# Designing a nanobody against a WbuC cupin protein

The target is a cupin fold metalloprotein with a WbuC cupin domain, from Fastidiosibacteraceae. The site combines a helix near its N terminus, the loop and strand that follow, and neighbouring loops.

Target sequence: MKKIDHALMTAMAQNAKESPRLRAHHNFHAELSDLVNRLAIHLKKGTYIRPHRHSESHKWELIIALKGQMGVLIYDDMGVTVDKFVLGADGDTLGFEMKPNTWHALYAISEDALFFEVKPGPFTPTAEDDFAKWAPKEGDKEVVDFMRWQELAKVGESYS

Starting nanobody (VHH) sequence: EVQLVESGGGVVQPGRSLRLSCAASGFIFRLSSMHWVRQAPGKGLEWIGNIFSAGGTYYNPSLKSLVTISRDDSTNTLYLQMNSLRAEDTAIYYCARGYDDDPYFPIEYFASWGKGTLVTVSS

A model of the two together, with the target as the first chain:
Amino acid sequence: MKKIDHALMTAMAQNAKESPRLRAHHNFHAELSDLVNRLAIHLKKGTYIRPHRHSESHKWELIIALKGQMGVLIYDDMGVTVDKFVLGADGDTLGFEMKPNTWHALYAISEDALFFEVKPGPFTPTAEDDFAKWAPKEGDKEVVDFMRWQELAKVGESYS
Amino acid sequence: EVQLVESGGGVVQPGRSLRLSCAASGFIFRLSSMHWVRQAPGKGLEWIGNIFSAGGTYYNPSLKSLVTISRDDSTNTLYLQMNSLRAEDTAIYYCARGYDDDPYFPIEYFASWGKGTLVTVSS
């Protein structure tokens, strides 16, 4: 039996704080080969998640907020924002599910945010073509400006 | 303070087996991904593999038939079992704390390492 309890949440927040990426994953699936991947992800404000998709036809993804507030951006293939909303445990949108091949990114609004993710397995690495070419790579100098754009972006806008 | 202490190194004959240990403290071991890395004389770091918080393992493909990583969360101890040792397995062996269960967390970002234990495989 594995619980999502305050001890887990506190430990994940500490791991995220200590991480140079300012986020931490905790897998509930024992093996990467499990048929359903279930994981919690803690975000510190300032962490960068490069916009990406899961292009395999069975790779839906469910995301449920457990703590704090996050911005969610949905893009088309050209990087134009087609939807933007706040995901939060105390807000109107507590969770959402994406169809396969949906370009998306999340960013923390609160200092600490936590969500739970469920998606079909087995785990496969995200291919280079499934990272958005119009978005900077993790560690690029442009990340700071891109993240500012994500916070300010409206439906119909793109970074470039 | 995070502490990682490797033990079990020494001189061993080719073809033999050896089990290394890593005693961990200063963090929540049972929720951490843990890694083994080695460095042969004059060589760069070579990642051996990791064990996730839930016990699943992921290995360097070139080593997966020779090594087994395990953990004991009740004693905060990480283990590396090495079999059929060869002279080329001579190296300093380090344990390292992973920050999370992301299988692609870059080795270059590991800030918590043990001092290492030397394994010498010679006749």
């Amino acid at each position: 039996m594995k619980k999502i309890d305050h001890a887990l949440m506190t430990a994940m927040a500490q791991n995220a704080k200590e991480s140079p990426r300012l986020r931490a994953h905790h897998n509930f699936h024992a093996e990467l080969s499990d048929l359903v991947n279930r994981l919690a992800i803690h975000l510190k404000k300032g962490t960068y998640i490069r916009p990406h998709r899961h292009s395999e036809s069975h790779k839906w993804e469910l995301i449920i907020a457990l703590k704090g507030q996050m911005g969610v951006l949905i893009y088309d293939d050209m990087g134009v924002t087609v939807d933007k909303f706040v995901l939060g445990a105390d807000g109107d949108t507590l969770g959402f599910e994406m169809k396969p091949n949906t370009w998306h990114a999340l960013y923390a609004i609160s200092e600490d945010a936590l969500f739970f993710e469920v998606k079909p397995g087995p785990f496969t690495p995200t291919a280079e073509d499934d990272f958005a070419k119009w978005a900077p790579k993790e560690g690029d100098k442009e990340v700071v400006d891109f993240m500012r754009w994500q916070e300010l972006a409206k439906v119909g806008e793109s970074y470039s | 303070e995070v502490q990682l202490v490797e033990s079990g190194g020494g001189v061993v004959q080719p073809g033999r087996s050896l089990r290394l240990s890593c005693a961990a403290s200063g963090f929540i071991f049972r929720l951490s991904s843990m890694h083994w890395v080695r460095q042969a004389p004059g060589k760069g770091l070579e990642w051996i593999g990791n064990i996730f918080s839930a016990g699943g393992t992921y290995y360097n493909p070139s080593l997966k038939s020779l090594v087994t990583i395990s953990r004991d969360d009740s004693t905060n101890t990480l283990y590396l079992q090495m079999n059929s040792l060869r002279a080329e397995d001579t190296a300093i062996y380090y344990c390292a704390r992973g920050y999370d269960d992301d299988p692609y967390f870059p080795i270059e970002y590991f800030a918590s390492w043990g001092k290492g234990t030397l394994v010498t495989v010679s006749s």

Numbering runs sequentially along each chain, without an antibody scheme. Target residues are marked as such, and all others belong to the nanobody. At the start, CDR3 lies along the target strand around H25, CDR1 faces the helix, and CDR2 meets the loop carrying target A30 and L32.

All structures are predicted, and the binding outcomes are computed from them rather than measured. Each step modifies the working design, the best one so far, and is compared with it.

## Step 1

Q: What does D100N + Y104G do to the starting design?

A: Predicted affinity decreases. In CDR3, N100 still rests against target A24 and H25 but loses the aspartate's hydrogen bond to the target H25 backbone. Glycine at 104 gives up the tyrosine's packing with target F123 and P125. Either loss could contribute, and the start remains the working design.

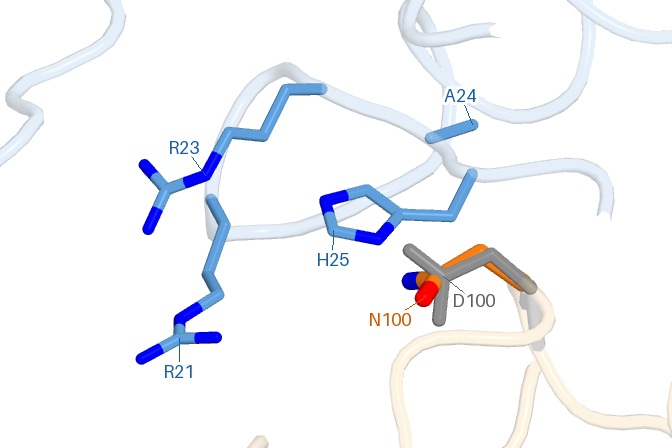
D100N beside target R21, A24 and H25, with the old side chain gray, the new one orange and target residues blue. Each close-up shows one of several predicted models, with close polar atoms joined by dashes; the text counts only contacts that most of the models share.

## Step 2

Q: How does G56Y + F105W fare?

A: Predicted affinity decreases, so the pair is dropped. In CDR2, G56 makes a backbone-to-backbone hydrogen bond with target A30. Tyrosine trades this for a bond to target N27 and packing along target A30 to L32, while F52 loses target L32. In CDR3, W105 keeps target R21 and adds target P20. The disturbance in CDR2 may outweigh the new contacts.

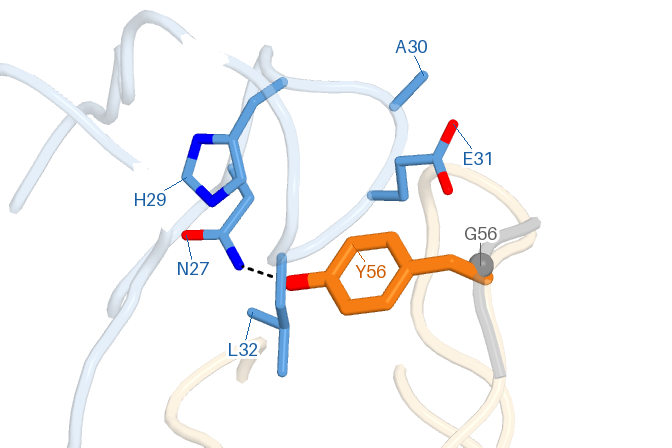
G56Y with target N27, A30, E31 and L32.

## Step 3

Q: What follows from G56I + R97I?

A: Predicted affinity decreases sharply, and neither substitution is kept. G56 normally bonds to the target A30 backbone, and R97 in CDR3 forms a salt bridge with target E18. Isoleucine cannot pair with that charge, which may matter, but the variant cannot be placed reliably, so its contacts are unknown.

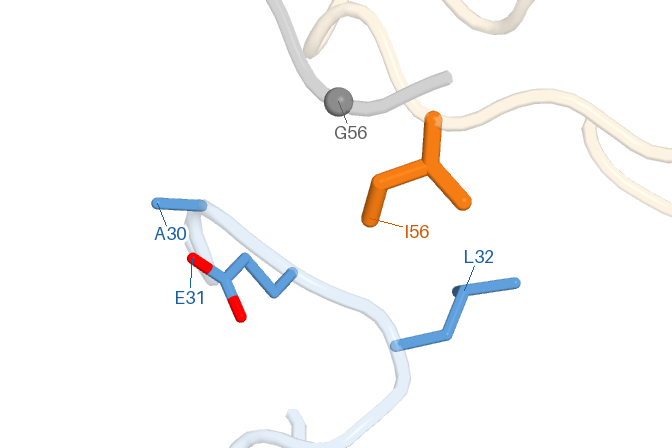
G56I near target A30, E31 and L32.

## Step 4

Q: What is the effect of L31V + G56D?

A: There is a large decrease in predicted affinity. In the working design, which stays, L31 in CDR1 grazes the target helix and G56 bonds to target A30. The variant has no dependable binding geometry. Valine may be too short, or the tight backbone approach at 56 may not suit aspartate.

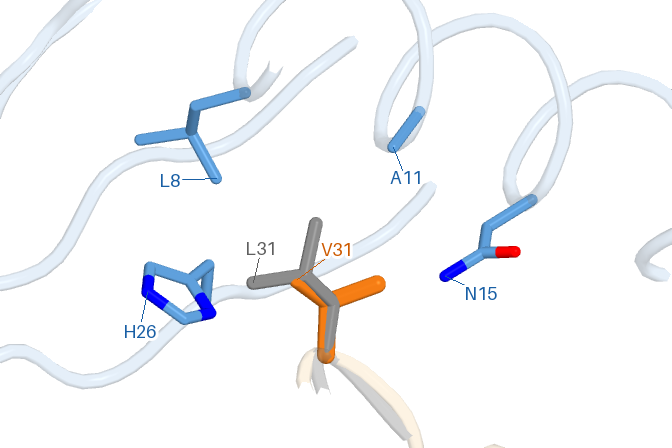
L31V, overlaid on the earlier design's pose, with target L8, A11, N15 and H26.

## Step 5

Q: How does P103W + Y104D compare?

A: Predicted affinity is essentially unchanged, and the pair is not adopted. In CDR3, P103 contacts target L32 and F123, whereas W103 covers target F123 and P125, the patch previously held by Y104. D104 instead bonds to target R21 through its own backbone. One aromatic ring plausibly stands in for the other.

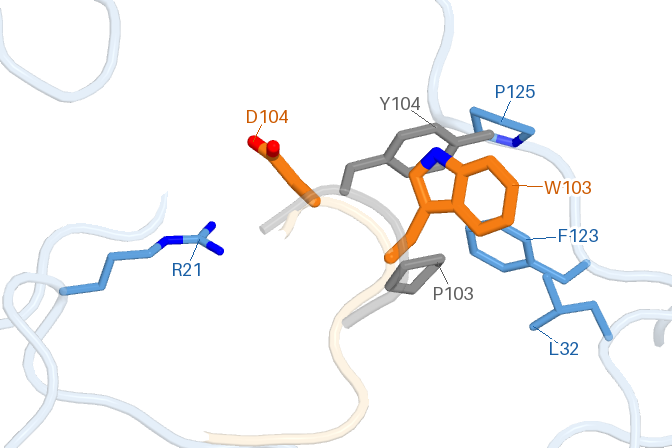
P103W + Y104D among target R21, L32, F123 and P125.

## Step 6

Q: What happens with P103L + F105W?

A: Predicted affinity decreases, and both are set aside. Leucine fails to hold the proline's contacts with target L32 and F123. W105 spreads from target R21 onto target S19 and P20, and the nanobody shifts position. Proline's rigid ring may support the loop in a way that flexible leucine cannot.

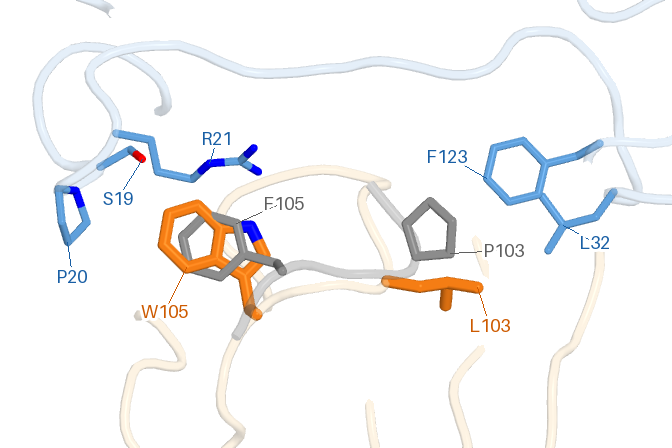
P103L + F105W with target S19, P20, R21, L32 and F123.

## Step 7

Q: What comes of S32D + D100S?

A: Predicted affinity increases, and this becomes the working design. In CDR1, S32 has no lasting contact, while D32 brushes target N15. S100 preserves the aspartate's packing with target A24 and H25 and its bond to the target H25 backbone, and Y109 gains target E138. A small hydroxyl seems sufficient beside the strand, although either substitution could be responsible for the gain.

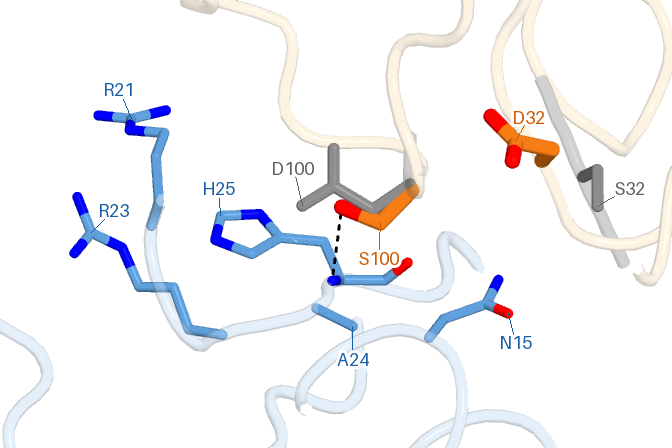
S32D + D100S with target N15, R21, A24 and H25.

## Step 8

Q: How does the design respond to Y58R + D101S?

A: Predicted affinity decreases steeply, and the pair is discarded. Y58 in CDR2 lies against target L32 and F123, while D101 runs along target H25 to N27, hydrogen bonding at both ends. No trustworthy complex emerges for the variant. Arginine may suit the nonpolar patch poorly, and serine may not sustain the bonds along the strand.

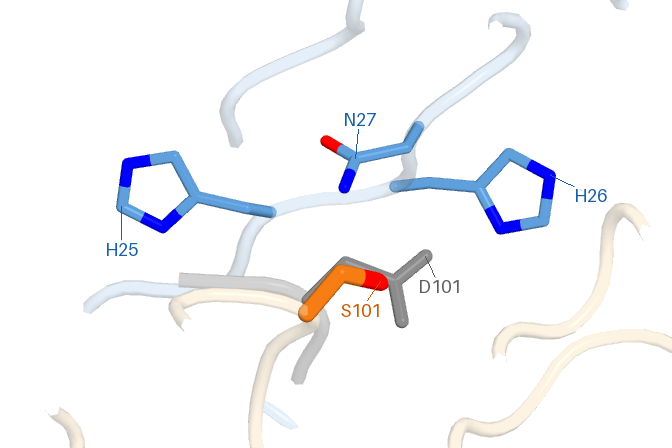
D101S beside target H25, H26 and N27.

## Step 9

Q: What does G56M + D102F do?

A: It brings a large decrease in predicted affinity and is not kept. Beforehand, G56 skims target A30, and D102 forms a salt bridge with target R21 while resting on target H25. The variant's placement is uncertain, but losing the charge pair or crowding either position could explain the result.

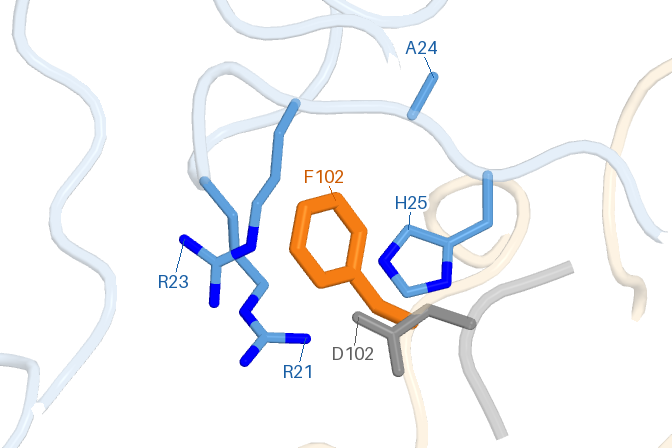
D102F, superimposed on the earlier design's pose, with target R21, R23 and H25.

## Step 10

Q: What is the outcome of L31I + F105W?

A: Predicted affinity increases, and both substitutions carry forward. L31 contacts target L8 and A11, whereas I31 contacts target A11 and N15. W105 lies against target R21, as phenylalanine does. S53 gains a hydrogen bond to target H26, and S100 loses its packing with target H25. Isoleucine may fit the helix better, or the broader ring may better cover the arginine.

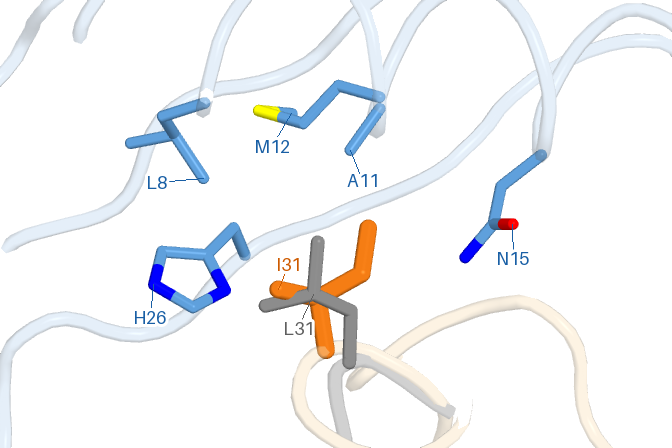
L31I facing target L8, A11, N15 and H26.

## Step 11

Q: How does D101N + D102N fare?

A: Predicted affinity decreases greatly, so both aspartates stay. D101 bonds to target H25 and N27, and D102 pairs with target R21. Asparagine is similar in size but neutral, with a hydrogen-bond donor replacing an acceptor. Shape alone therefore seems insufficient for at least one position, though the modelled complex is too uncertain to show which.

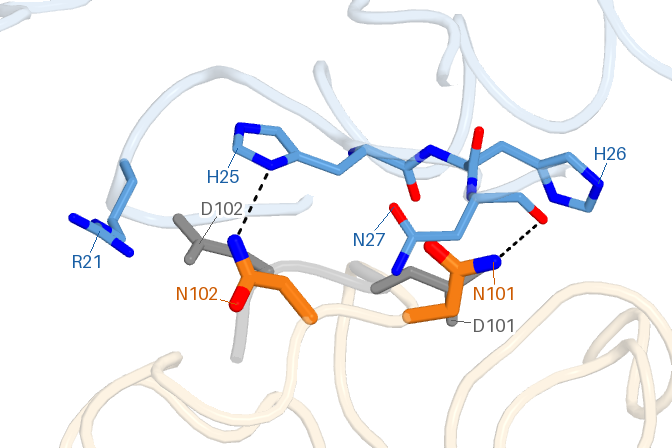
D101N + D102N with target R21, H25, H26 and N27.

## Step 12

Q: What results from Y104Q + Y109T?

A: A large decrease in predicted affinity rules this pair out. Q104 swaps the backbone bond to target R21 for packing with target F123 and P125 and a bond to the target T126 backbone. Y109 in CDR3 spans target P20, R21 and E138, but threonine only grazes the proline. D32, A54 and G56 gain contacts, while I28 loses target A11 and Y99 its bond to target N15. Losing the ring at 109 may outweigh the gains.

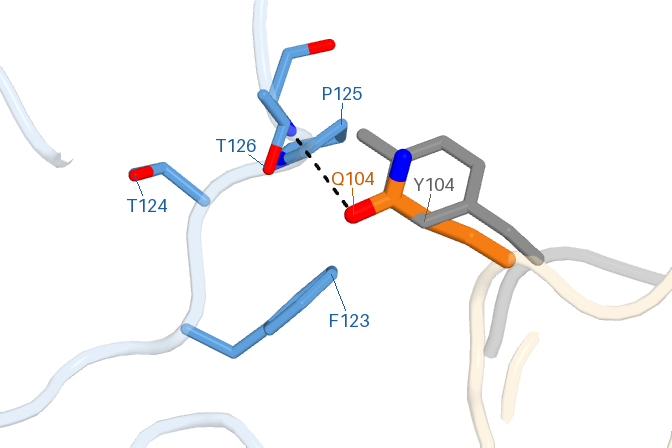
Y104Q near target F123, P125 and T126.

## Step 13

Q: What is the effect of F27D + Y99N?

A: Predicted affinity decreases sharply, leaving the working design unchanged. In CDR1, D27 loses the phenylalanine's faint contact with target E18. In CDR3, Y99 covers target E18, S19 and P20 and bonds to target N15, whereas N99 engages only the last. I28 loses target A11, although I31, D32 and A54 gain contacts. Uncovering the target loop is a plausible cost.

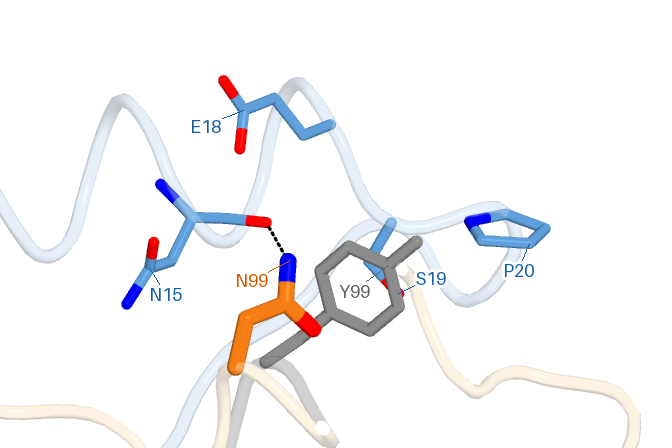
Y99N with target N15, E18, S19 and P20.

## Step 14

Q: How does S100D + Y104N compare?

A: Predicted affinity decreases, and neither is retained. D100 keeps the serine's contacts and adds a salt bridge with target R21 and packing with target H25. G56 regains its bond to target A30. N104 loses the backbone bond to target R21, only brushing it and target F123. With so much gained, the contacts do not readily explain the result.

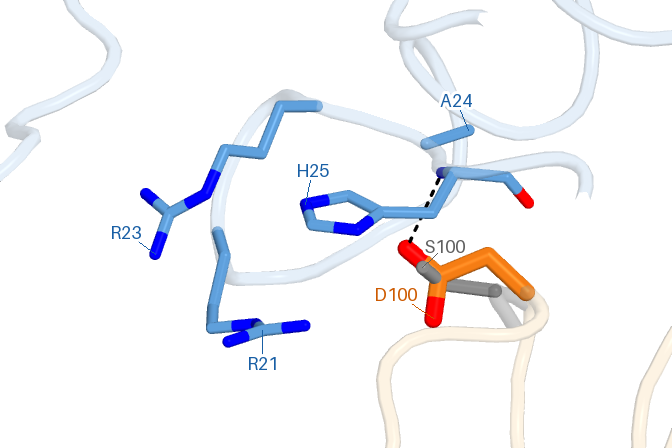
S100D beside target R21, A24 and H25.

## Step 15

Q: What happens with I31R + Y104W?

A: Predicted affinity decreases steeply, and the pair is dropped. I31 fits against target A11 and N15, and the Y104 backbone bonds to target R21. The variant finds no reliable placement. A long, charged side chain may suit the helix face poorly, or tryptophan may crowd the loop.

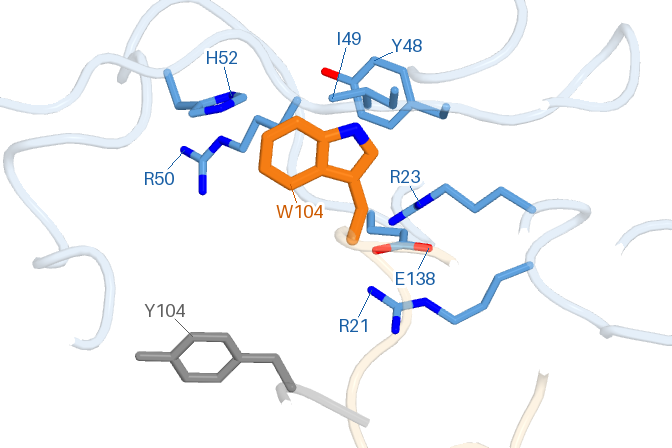
Y104W, overlaid on the earlier design's pose, with target R21, R23, R50 and E138.

## Step 16

Q: What follows from R97S + P106I?

A: The decrease in predicted affinity is large, so the working design stands. R97 bonds to target N15 and pairs with target E18, while P106 in CDR3 lightly meets target R21. The new contacts cannot be assigned with confidence. Serine's lack of reach and charge may matter, as may the loss of proline's rigidity.

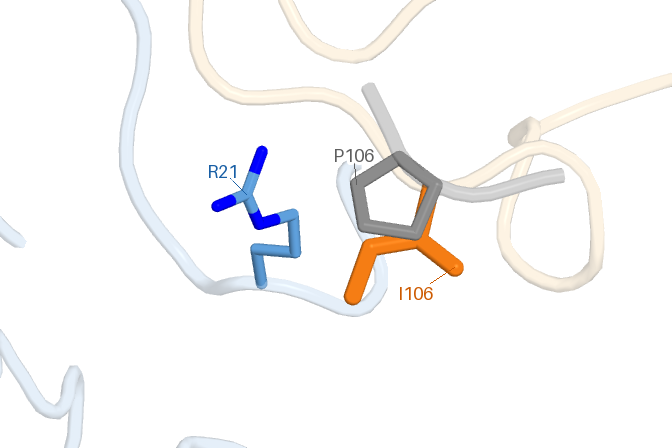
P106I, superimposed on the earlier design's pose, near target R21.

## Step 17

Q: What does Y104D + F110L do?

A: Predicted affinity increases, and both substitutions are kept. D104 retains the backbone bond to target R21, neither residue at 110 in CDR3 makes a lasting target contact, and G56 recovers its backbone bond with target A30. Aspartate may complement the nearby arginine's charge, or leucine may adjust the loop's base, but the contacts do not settle the cause.

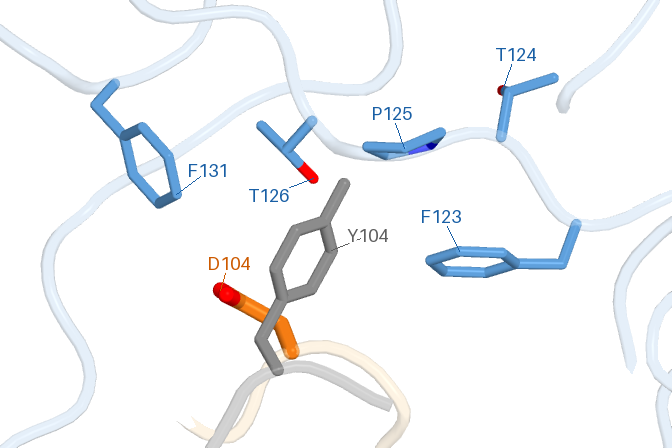
Y104D near target F123, P125, T126 and F131.

## The final design

The best design comes from step 17 and carries L31I + S32D + D100S + Y104D + F105W + F110L. Its predicted affinity is far higher than the start's, and its interface is modelled with confidence.

Final sequence: EVQLVESGGGVVQPGRSLRLSCAASGFIFRIDSMHWVRQAPGKGLEWIGNIFSAGGTYYNPSLKSLVTISRDDSTNTLYLQMNSLRAEDTAIYYCARGYSDDPDWPIEYLASWGKGTLVTVSS

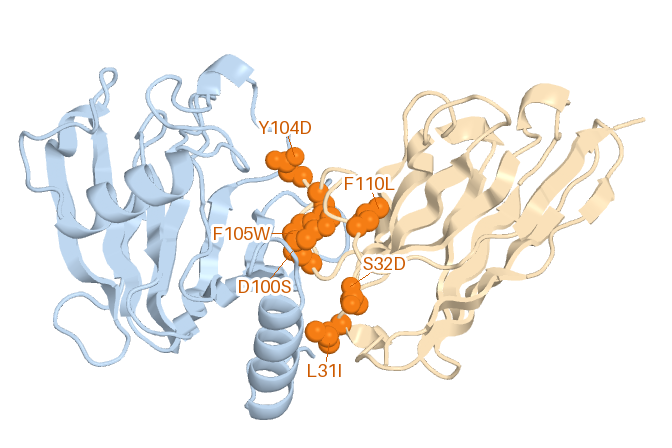
The whole final complex, with the target pale blue, the nanobody pale orange and side chains that differ from the start as orange spheres.

## What this target wants

The predictions favor a CDR3 that hydrogen bonds along target H25 to N27, using a small serine at 100 and aspartate at 101. Complementary charges flank this stretch: R97 for target E18 and D102 for target R21. Aromatic Y99, W105 and Y109 cover the target from E18 to R21, while P103 meets target L32 and F123. Position 104 needs no ring and accepts aspartate.

Outside CDR3, the models favor nonpolar isoleucine at 31 against the helix, aromatic F52 and Y58 against target L32, and glycine at 56 beside target A30.

They disfavor adding a side chain at 56, removing the charges at 97, 101 or 102, shrinking the tyrosines at 99 or 109, and placing arginine at 31 or 58. Because substitutions are tested in pairs, each of these single-position preferences remains an inference.